# Mutating an antibody against FliW

The target is the flagellar assembly factor FliW from Carboxydothermus hydrogenoformans.

Target sequence: MFILRLFSPAFGEIEADESQIFSFPEGLPGFSHLKKFLLIRHRDNSPFFFLIAIDEPEIYFILIEPSRLLADYHVELSCEQQGLLHLSEETPVLSLNIVRIPPEAKEMIINLKAPVVFNLQEKIARQIILDADYPVRYPIPLSKVKEKADAGTK

Starting antibody Fv, numbered sequentially along each chain: VH: QVQLQQSGPGLVKPSQTLSLTCAISGDSVSSYSAAWNWIRQSPSRGLEWLGRTYYRSKWYNDYAESVKSRITINPDTSKNQFSLQLNSVTPEDTAVYYCARDIYEWGNWYGAFDIWGQGTMVTVSS VL: DIQMTQSPSSLSASVGDRVTITCRTSQSISSYLNWYQQKPGKAPKLLIYAASSLQSGVPSRFSGSGSGTDFTLTISSLQPEDFATYYCQQSYTFGQGTKVEIK

Structure prediction before any mutation:
Amino acid sequence: MFILRLFSPAFGEIEADESQIFSFPEGLPGFSHLKKFLLIRHRDNSPFFFLIAIDEPEIYFILIEPSRLLADYHVELSCEQQGLLHLSEETPVLSLNIVRIPPEAKEMIINLKAPVVFNLQEKIARQIILDADYPVRYPIPLSKVKEKADAGTK
Amino acid sequence: QVQLQQSGPGLVKPSQTLSLTCAISGDSVSSYSAAWNWIRQSPSRGLEWLGRTYYRSKWYNDYAESVKSRITINPDTSKNQFSLQLNSVTPEDTAVYYCARDIYEWGNWYGAFDIWGQGTMVTVSS
Amino acid sequence: DIQMTQSPSSLSASVGDRVTITCRTSQSISSYLNWYQQKPGKAPKLLIYAASSLQSGVPSRFSGSGSGTDFTLTISSLQPEDFATYYCQQSYTFGQGTKVEIK
């Protein structure tokens, strides 16, 4: 069921259903006024997602699922952070990381220090700065991303 | 290379308006990757953020609660600069005023002020 | 509001000393901690962003660490040009500063 239609300069006309909409109670850093985002997977079986501001759809972020690329990357939230996201032991959670792909670059830059964590039940999300000493700028070759994605489609 | 050059009077009488301007070279005031701030420093209060202006599809302003009723920050795209106006000043507004850039990178906002103007000493005195 | 406390408020040290400055915040928030150096008559200069990332052009003797509410700036071997005041900053809040003076 499609309940949302919007136009984005980057994506054109978008139709999305209610399950793809997340509330960001504090927005994102630098965009604290943007409280609702649409989460779209780039393509079937892709590690990439787009996070699109519903009120200003020209503003969007590229996210990646790090578990498909980085086996030793672990998102551990404090009790306070779990409370802000309304998390309990059985709450389904999705953790994605913001990426930047410089023009004509052969690699992408992942912010491993600050994942965006989604409560899939209550449809709320926040960017969380982890206590673990992960880098804010982690380069990964795009060829490695393609290899992992192709293996997943087998 | 990005540089910020400040201008404006250094002496303002109580109850009047403090006005300062920050000229930008090497970047655009409407850059999607930046926000433009005013910060002041005094011996009694240290470094104190006052507010910012930035462009993300439209113009936004954020102001510190302590000055929100008296402050205006305006961009000027034609001159590639931004201004500070602080109304109804008192001697407590005496400080060195800085303009500064912070950087926004598609979710990688560090809140860091990486480029600063040279500073303008403003004295509020009769 | 976040309140930030630096320790010590001032210190005296000799060239070659290891200097440690701490910053404690009143609460843990989803924002990065940054460090600045300021010399008399000059604007602050960014040294460290995101707790531990060294700004371009800053000597490697400067390092930052910490998370949550407790953060540290370290100068591994103090140089004559390092006598200055150092500030931590998170979001729109600055610490009160730490003055590093020659002994």

Every structure and every change in binding described here comes from prediction, and none from measurement.

## Candidate 1

Three heavy-chain mutations arrive together in the CDR-H3 loop: W to S at position 106, N to D at position 108 and G to D at position 111. The predicted effect is strongly negative, so the starting antibody remains the baseline.

Beforehand, heavy-chain W106 grazes FliW Y60 and I98, heavy-chain N108 hydrogen-bonds to FliW N111, and heavy-chain G111 has no lasting contact. The mutant cannot be placed reliably on the target, so its contacts cannot tell us which mutation is responsible.

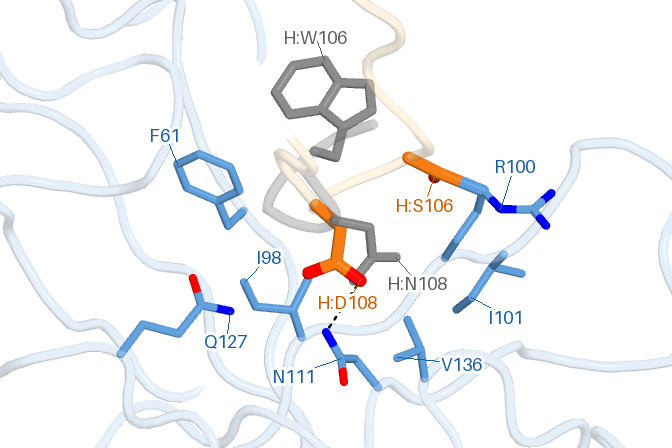
Heavy-chain W to S at position 106 and N to D at position 108 are shown near FliW I98, R100 and N111, with old side chains gray, new ones orange and target residues blue. Only one of the repeated predictions is pictured each time, with dashes for its possible hydrogen bonds; the text counts only contacts that most of the models share.

## Candidate 2

Heavy-chain Y to D at position 110, also in CDR-H3, is predicted to weaken binding and is dropped.

The tyrosine rests against FliW V136, which the aspartate hardly reaches. A short, charged side chain is probably a poor partner for this nonpolar valine. Contacts also rearrange farther away, where heavy-chain S57 loses its hydrogen bond to FliW E58.

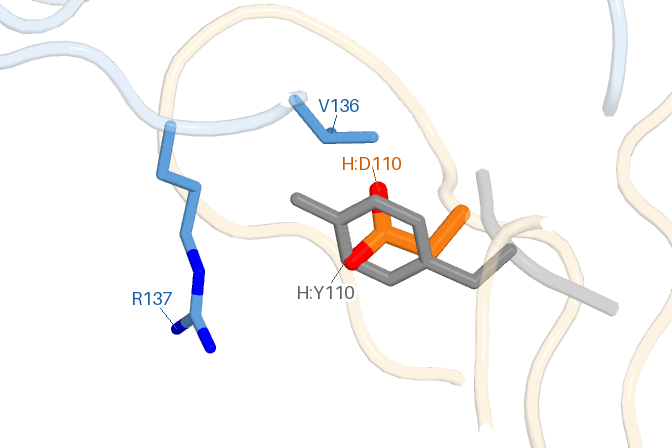
Heavy-chain Y to D at position 110 is shown beside FliW V136 and R137.

## Candidate 3

The heavy chain takes W to T at position 106 and N to D at position 108. The pair is predicted to be harmless but no help, and the baseline stands.

The threonine lies against FliW R100, while the aspartate preserves the hydrogen bond to FliW N111. Elsewhere, light-chain S67 gains a hydrogen bond to FliW D131, and light-chain A50 leaves FliW V136. Such gains and losses may simply cancel.

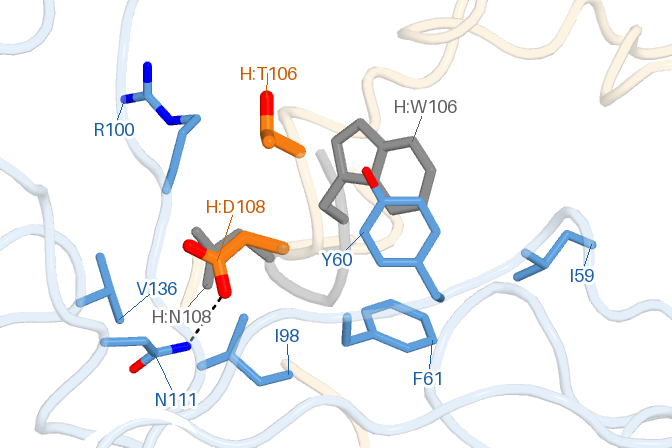
Heavy-chain W to T at position 106 and N to D at position 108 appear with FliW Y60, I98, R100 and N111.

## Candidate 4

On its own, heavy-chain W to S at position 106 is predicted to strengthen binding. This candidate becomes the baseline.

The tryptophan only skims FliW Y60 and I98, and the serine makes similarly faint contact with FliW I98, V99 and R100. No new bond explains the gain, although the loop may settle more easily without a bulky, poorly engaged ring. Together with candidate 3, this result casts suspicion on the aspartate at heavy-chain position 111 in candidate 1.

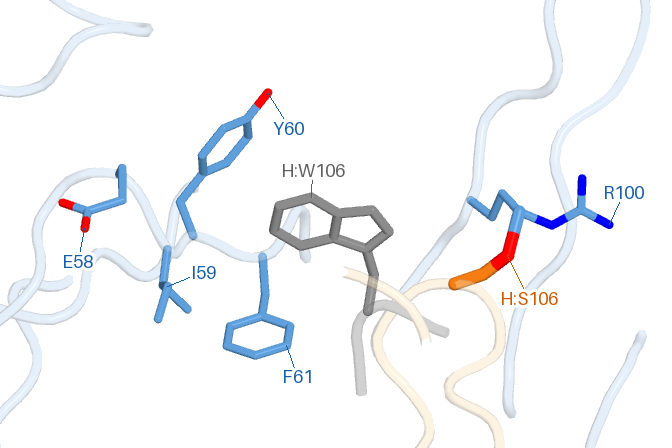
Heavy-chain W to S at position 106 is drawn near FliW Y60, F61 and R100.

## Candidate 5

For heavy-chain N to S at position 108, the predicted effect is negative. The baseline keeps its asparagine.

That asparagine sits against FliW N111 and hydrogen-bonds to it, whereas serine merely brushes FliW I98, N111 and Q127. Serine is also polar, but it seems too short to bond here. New hydrogen bonds from light-chain S30 and S52 apparently do not compensate.

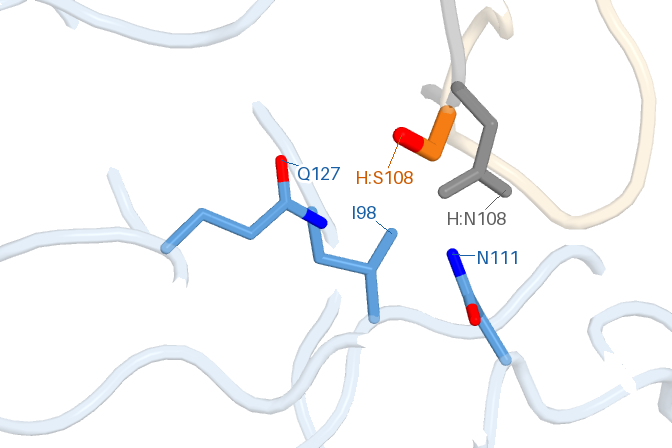
Heavy-chain N to S at position 108 is shown among FliW I98, N111 and Q127.

## Candidate 6

Heavy-chain S to E at position 106 accompanies N to D at position 108. Predicted binding is about the same, so neither is carried forward.

The glutamate reaches farther than serine, lying along FliW R100 and hydrogen-bonding to the backbone of FliW I101. The aspartate keeps the bond to FliW N111 and forms a salt bridge with R100, and the antibody shifts on the target. These added contacts bring no net benefit, perhaps because charged groups must shed bound water to make them.

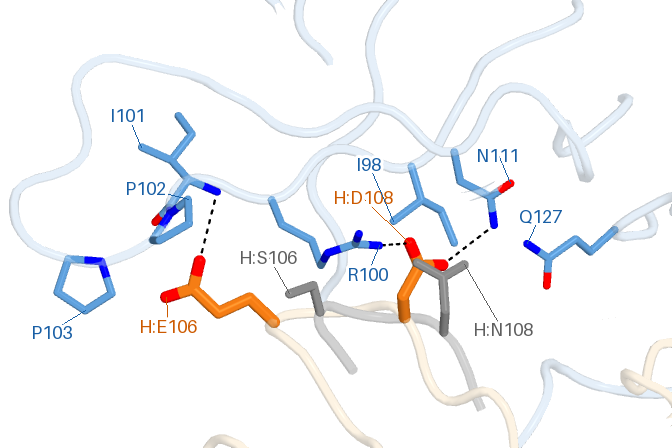
Heavy-chain S to E at position 106 and N to D at position 108 appear beside FliW I98, R100, I101 and N111.

## Candidate 7

Heavy-chain N to D at position 108 is paired with light-chain Y to D at position 92, in CDR-L3. The predicted effect is neutral, leaving the baseline unchanged.

Heavy-chain D108 retains the hydrogen bond to FliW N111, and neither residue at light-chain position 92 touches the target consistently. The antibody shifts, bringing heavy-chain Y32 against FliW I59 while heavy-chain Y110 loses its hold on FliW V136. This looks like a roughly even trade.

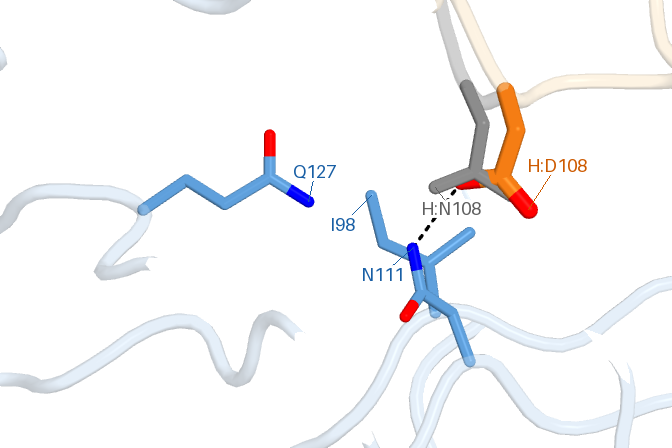
Heavy-chain N to D at position 108 is drawn with FliW I98, N111 and Q127.

## Candidate 8

Here the heavy chain carries N to D at position 108 and W to F at position 109. The combination is predicted to be helpful, and both mutations join heavy-chain S106 in the baseline.

The aspartate nestles against FliW I98 and hydrogen-bonds to FliW Q127 in place of N111. Where tryptophan lies over FliW P29 and G30, phenylalanine meets FliW F31, a plausible match between aromatic rings. Since heavy-chain D108 brings no gain in earlier combinations, the smaller ring may be the important difference, but this candidate does not separate the two mutations.

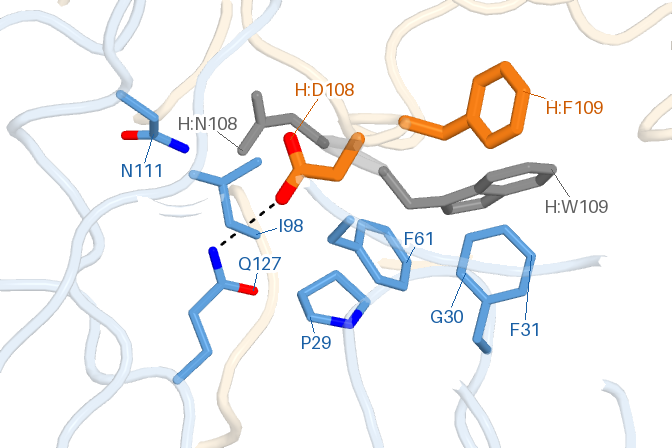
Heavy-chain N to D at position 108 and W to F at position 109 are shown with FliW P29, G30, F31, I98, N111 and Q127.

## Candidate 9

Heavy-chain F to W at position 109 comes with light-chain S to T at position 30, in CDR-L1. Together they are predicted to be harmful, and neither is kept.

The restored tryptophan leaves FliW F31 for P29 and G30. Its neighbors change too: heavy-chain Y104, E105 and S106 lose their close fit with FliW R100, R137 and N111, respectively. Light-chain T30, like the serine it replaces, only grazes FliW P29, Q127 and I129, so the disturbed heavy-chain loop is the likelier cause.

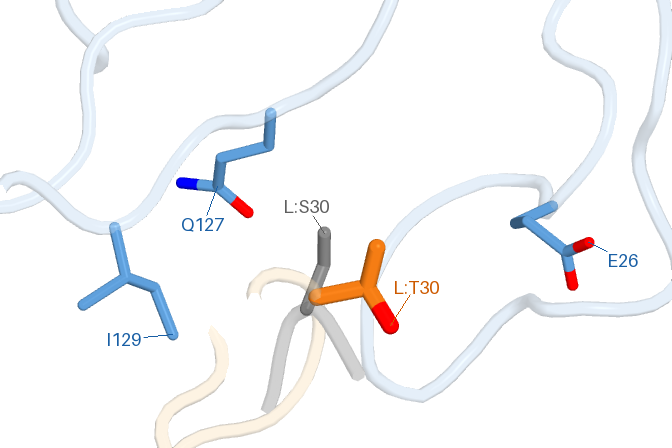
Light-chain S to T at position 30 appears near FliW E26, Q127 and I129.

## Candidate 10

The heavy-chain mutations are G to E at position 107, D to N at position 108 and F to W at position 109. They are predicted to weaken binding, so the baseline holds.

The glutamate leans on FliW R100, which glycine scarcely touches, but no salt bridge appears. The asparagine bonds to FliW N111 rather than Q127, and the tryptophan returns to FliW P29 and G30. The same neighboring contacts disappear as in candidate 9, which suggests that the shared tryptophan contributes.

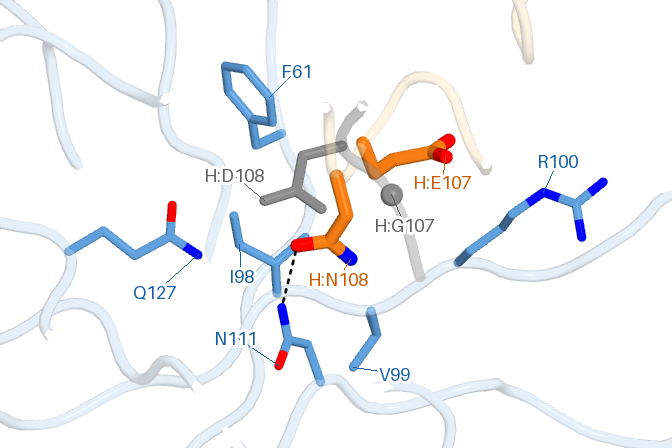
Heavy-chain G to E at position 107 and D to N at position 108 are drawn beside FliW I98, R100, N111 and Q127.

## Candidate 11

With heavy-chain F to W at position 109 and light-chain S to R at position 30, the predicted effect is slightly negative. Both are set aside.

The tryptophan gives up the contact with FliW F31 and finds no stable replacement. The long arginine forms a salt bridge with FliW E26, which serine only brushes, but it also approaches the positively charged FliW R126. The bridge may offset part of the heavy-chain loss, with repulsion limiting the benefit.

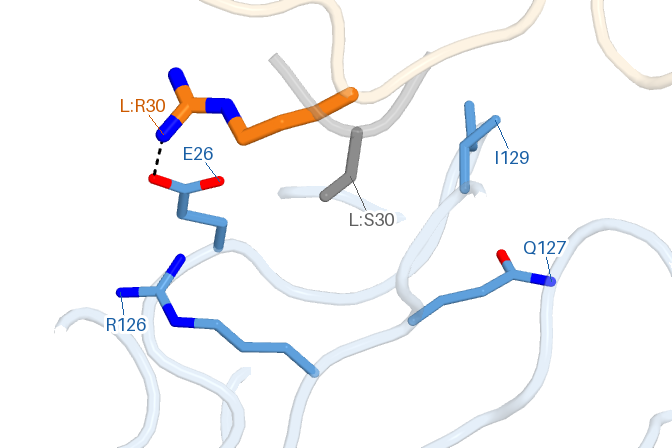
Light-chain S to R at position 30 is shown with FliW E26, R126, Q127 and I129.

## Candidate 12

Combining heavy-chain G to P at position 107 with F to W at position 109 is predicted to be harmful. The baseline stays as it is.

Proline fits against the nonpolar FliW F61 and I98 more closely than glycine does. However, the tryptophan again trades FliW F31 for P29 and G30, and heavy-chain E105 loses its salt bridge with FliW R137. Proline's rigid backbone could distort the loop, though its effect cannot be separated from that of the tryptophan.

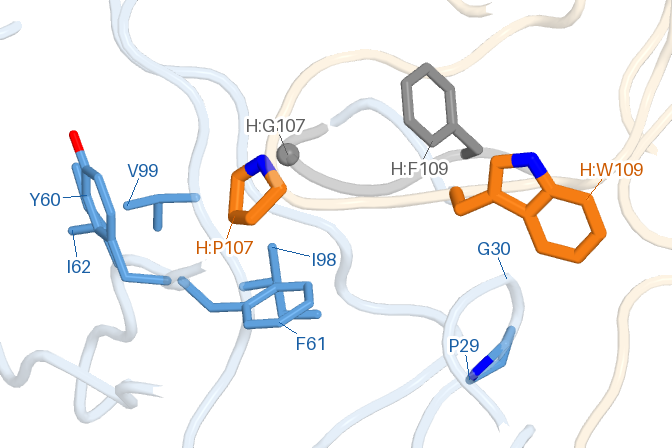
Heavy-chain G to P at position 107 and F to W at position 109 appear with FliW P29, G30, F61 and I98.

## Candidate 13

The heavy chain receives G to S at position 107 and F to W at position 109. Their predicted effect is negative, and candidate 8 remains the baseline.

The new serine adds a hydrogen bond to FliW N111, but neighboring heavy-chain S106 loses contact with that residue. The tryptophan once more sits over FliW P29 and G30 instead of F31. Candidates 9 through 13 all restore this tryptophan and all fall behind, which suggests a preference for phenylalanine even though the swap is not tested alone.

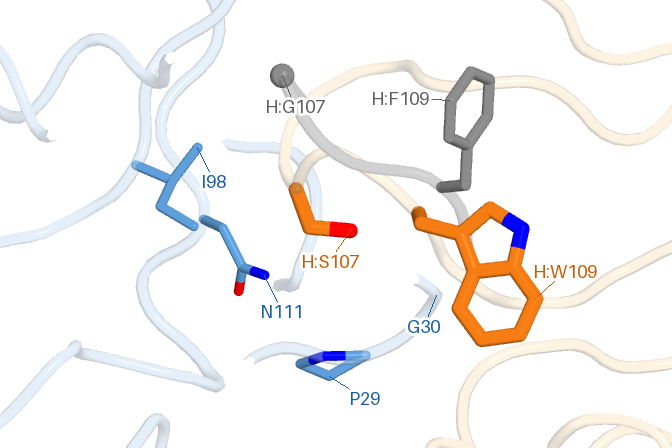
Heavy-chain G to S at position 107 and F to W at position 109 are shown near FliW P29, G30, I98 and N111, with the old antibody laid onto the new pose.

## Candidate 14

Two heavy-chain tyrosines in CDR-H3 change, Y to M at position 104 and Y to L at position 110. The pair is predicted to strengthen binding and enters the baseline.

Methionine touches FliW R100 more lightly than tyrosine does. Leucine stays against FliW V136 but cannot make the tyrosine's hydrogen bond to that residue's backbone. The contacts alone therefore do not explain the gain, and neither mutation can take sole credit. Read alongside candidate 2, the result suggests that nonpolar contact with V136 matters more than the hydrogen bond.

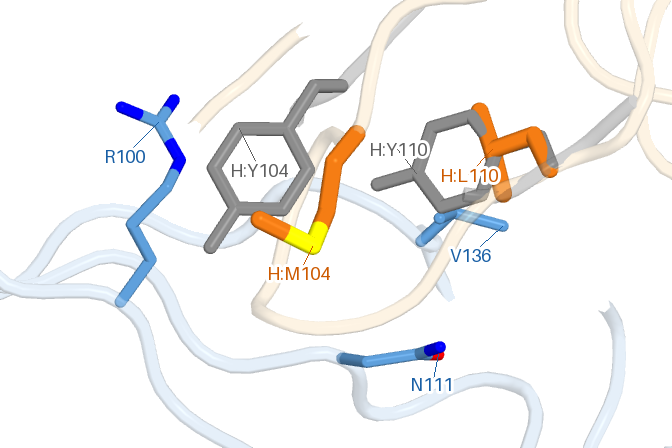
Heavy-chain Y to M at position 104 and Y to L at position 110 are drawn with FliW R100, N111 and V136.

## What FliW wants from a binder

Candidate 14 is the best design overall, with heavy-chain M104, S106, D108, F109 and L110 as its new residues. It is predicted to bind far better than the starting antibody, although confidence in its modelled interface is only moderate.

Final sequence: VH: QVQLQQSGPGLVKPSQTLSLTCAISGDSVSSYSAAWNWIRQSPSRGLEWLGRTYYRSKWYNDYAESVKSRITINPDTSKNQFSLQLNSVTPEDTAVYYCARDIMESGDFLGAFDIWGQGTMVTVSS VL: DIQMTQSPSSLSASVGDRVTITCRTSQSISSYLNWYQQKPGKAPKLLIYAASSLQSGVPSRFSGSGSGTDFTLTISSLQPEDFATYYCQQSYTFGQGTKVEIK

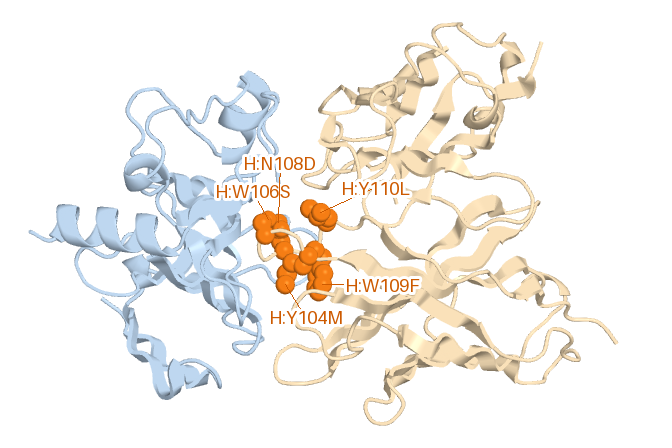
The whole final complex shows FliW in pale blue and the antibody in pale orange, with side chains that differ from the start as orange spheres.

In heavy-chain CDR-H3, the predictions favor a small serine at position 106, the only gain traced to a single mutation. They favor a polar side chain long enough to hydrogen-bond at position 108, here aspartate reaching FliW Q127, together with phenylalanine at position 109 against FliW F31. Position 110 appears to suit a nonpolar partner for FliW V136, with leucine favored alongside methionine at position 104. Heavy-chain E105 supplies a negative charge opposite FliW R137.

Other residues support the modelled interface, though most are untested by mutation. Heavy-chain R52 hydrogen-bonds to the backbone of FliW G30, heavy-chain Y54 and Y60 set their rings against FliW F31 and I59, and heavy-chain K58 pairs with the acidic FliW E56 and E58. Light-chain Y32 covers FliW P29, A114 and I129, while light-chain S30, S52 and S67 add hydrogen bonds.

In the heavy chain, the predictions argue against tryptophan at position 106, serine at 108 and aspartate at 110. Less directly, they disfavor tryptophan at 109 and aspartate at 111, and they offer no reason to replace glycine at 107. Overall, they favor modestly sized side chains that fit this loop over extra bulk or additional salt bridges.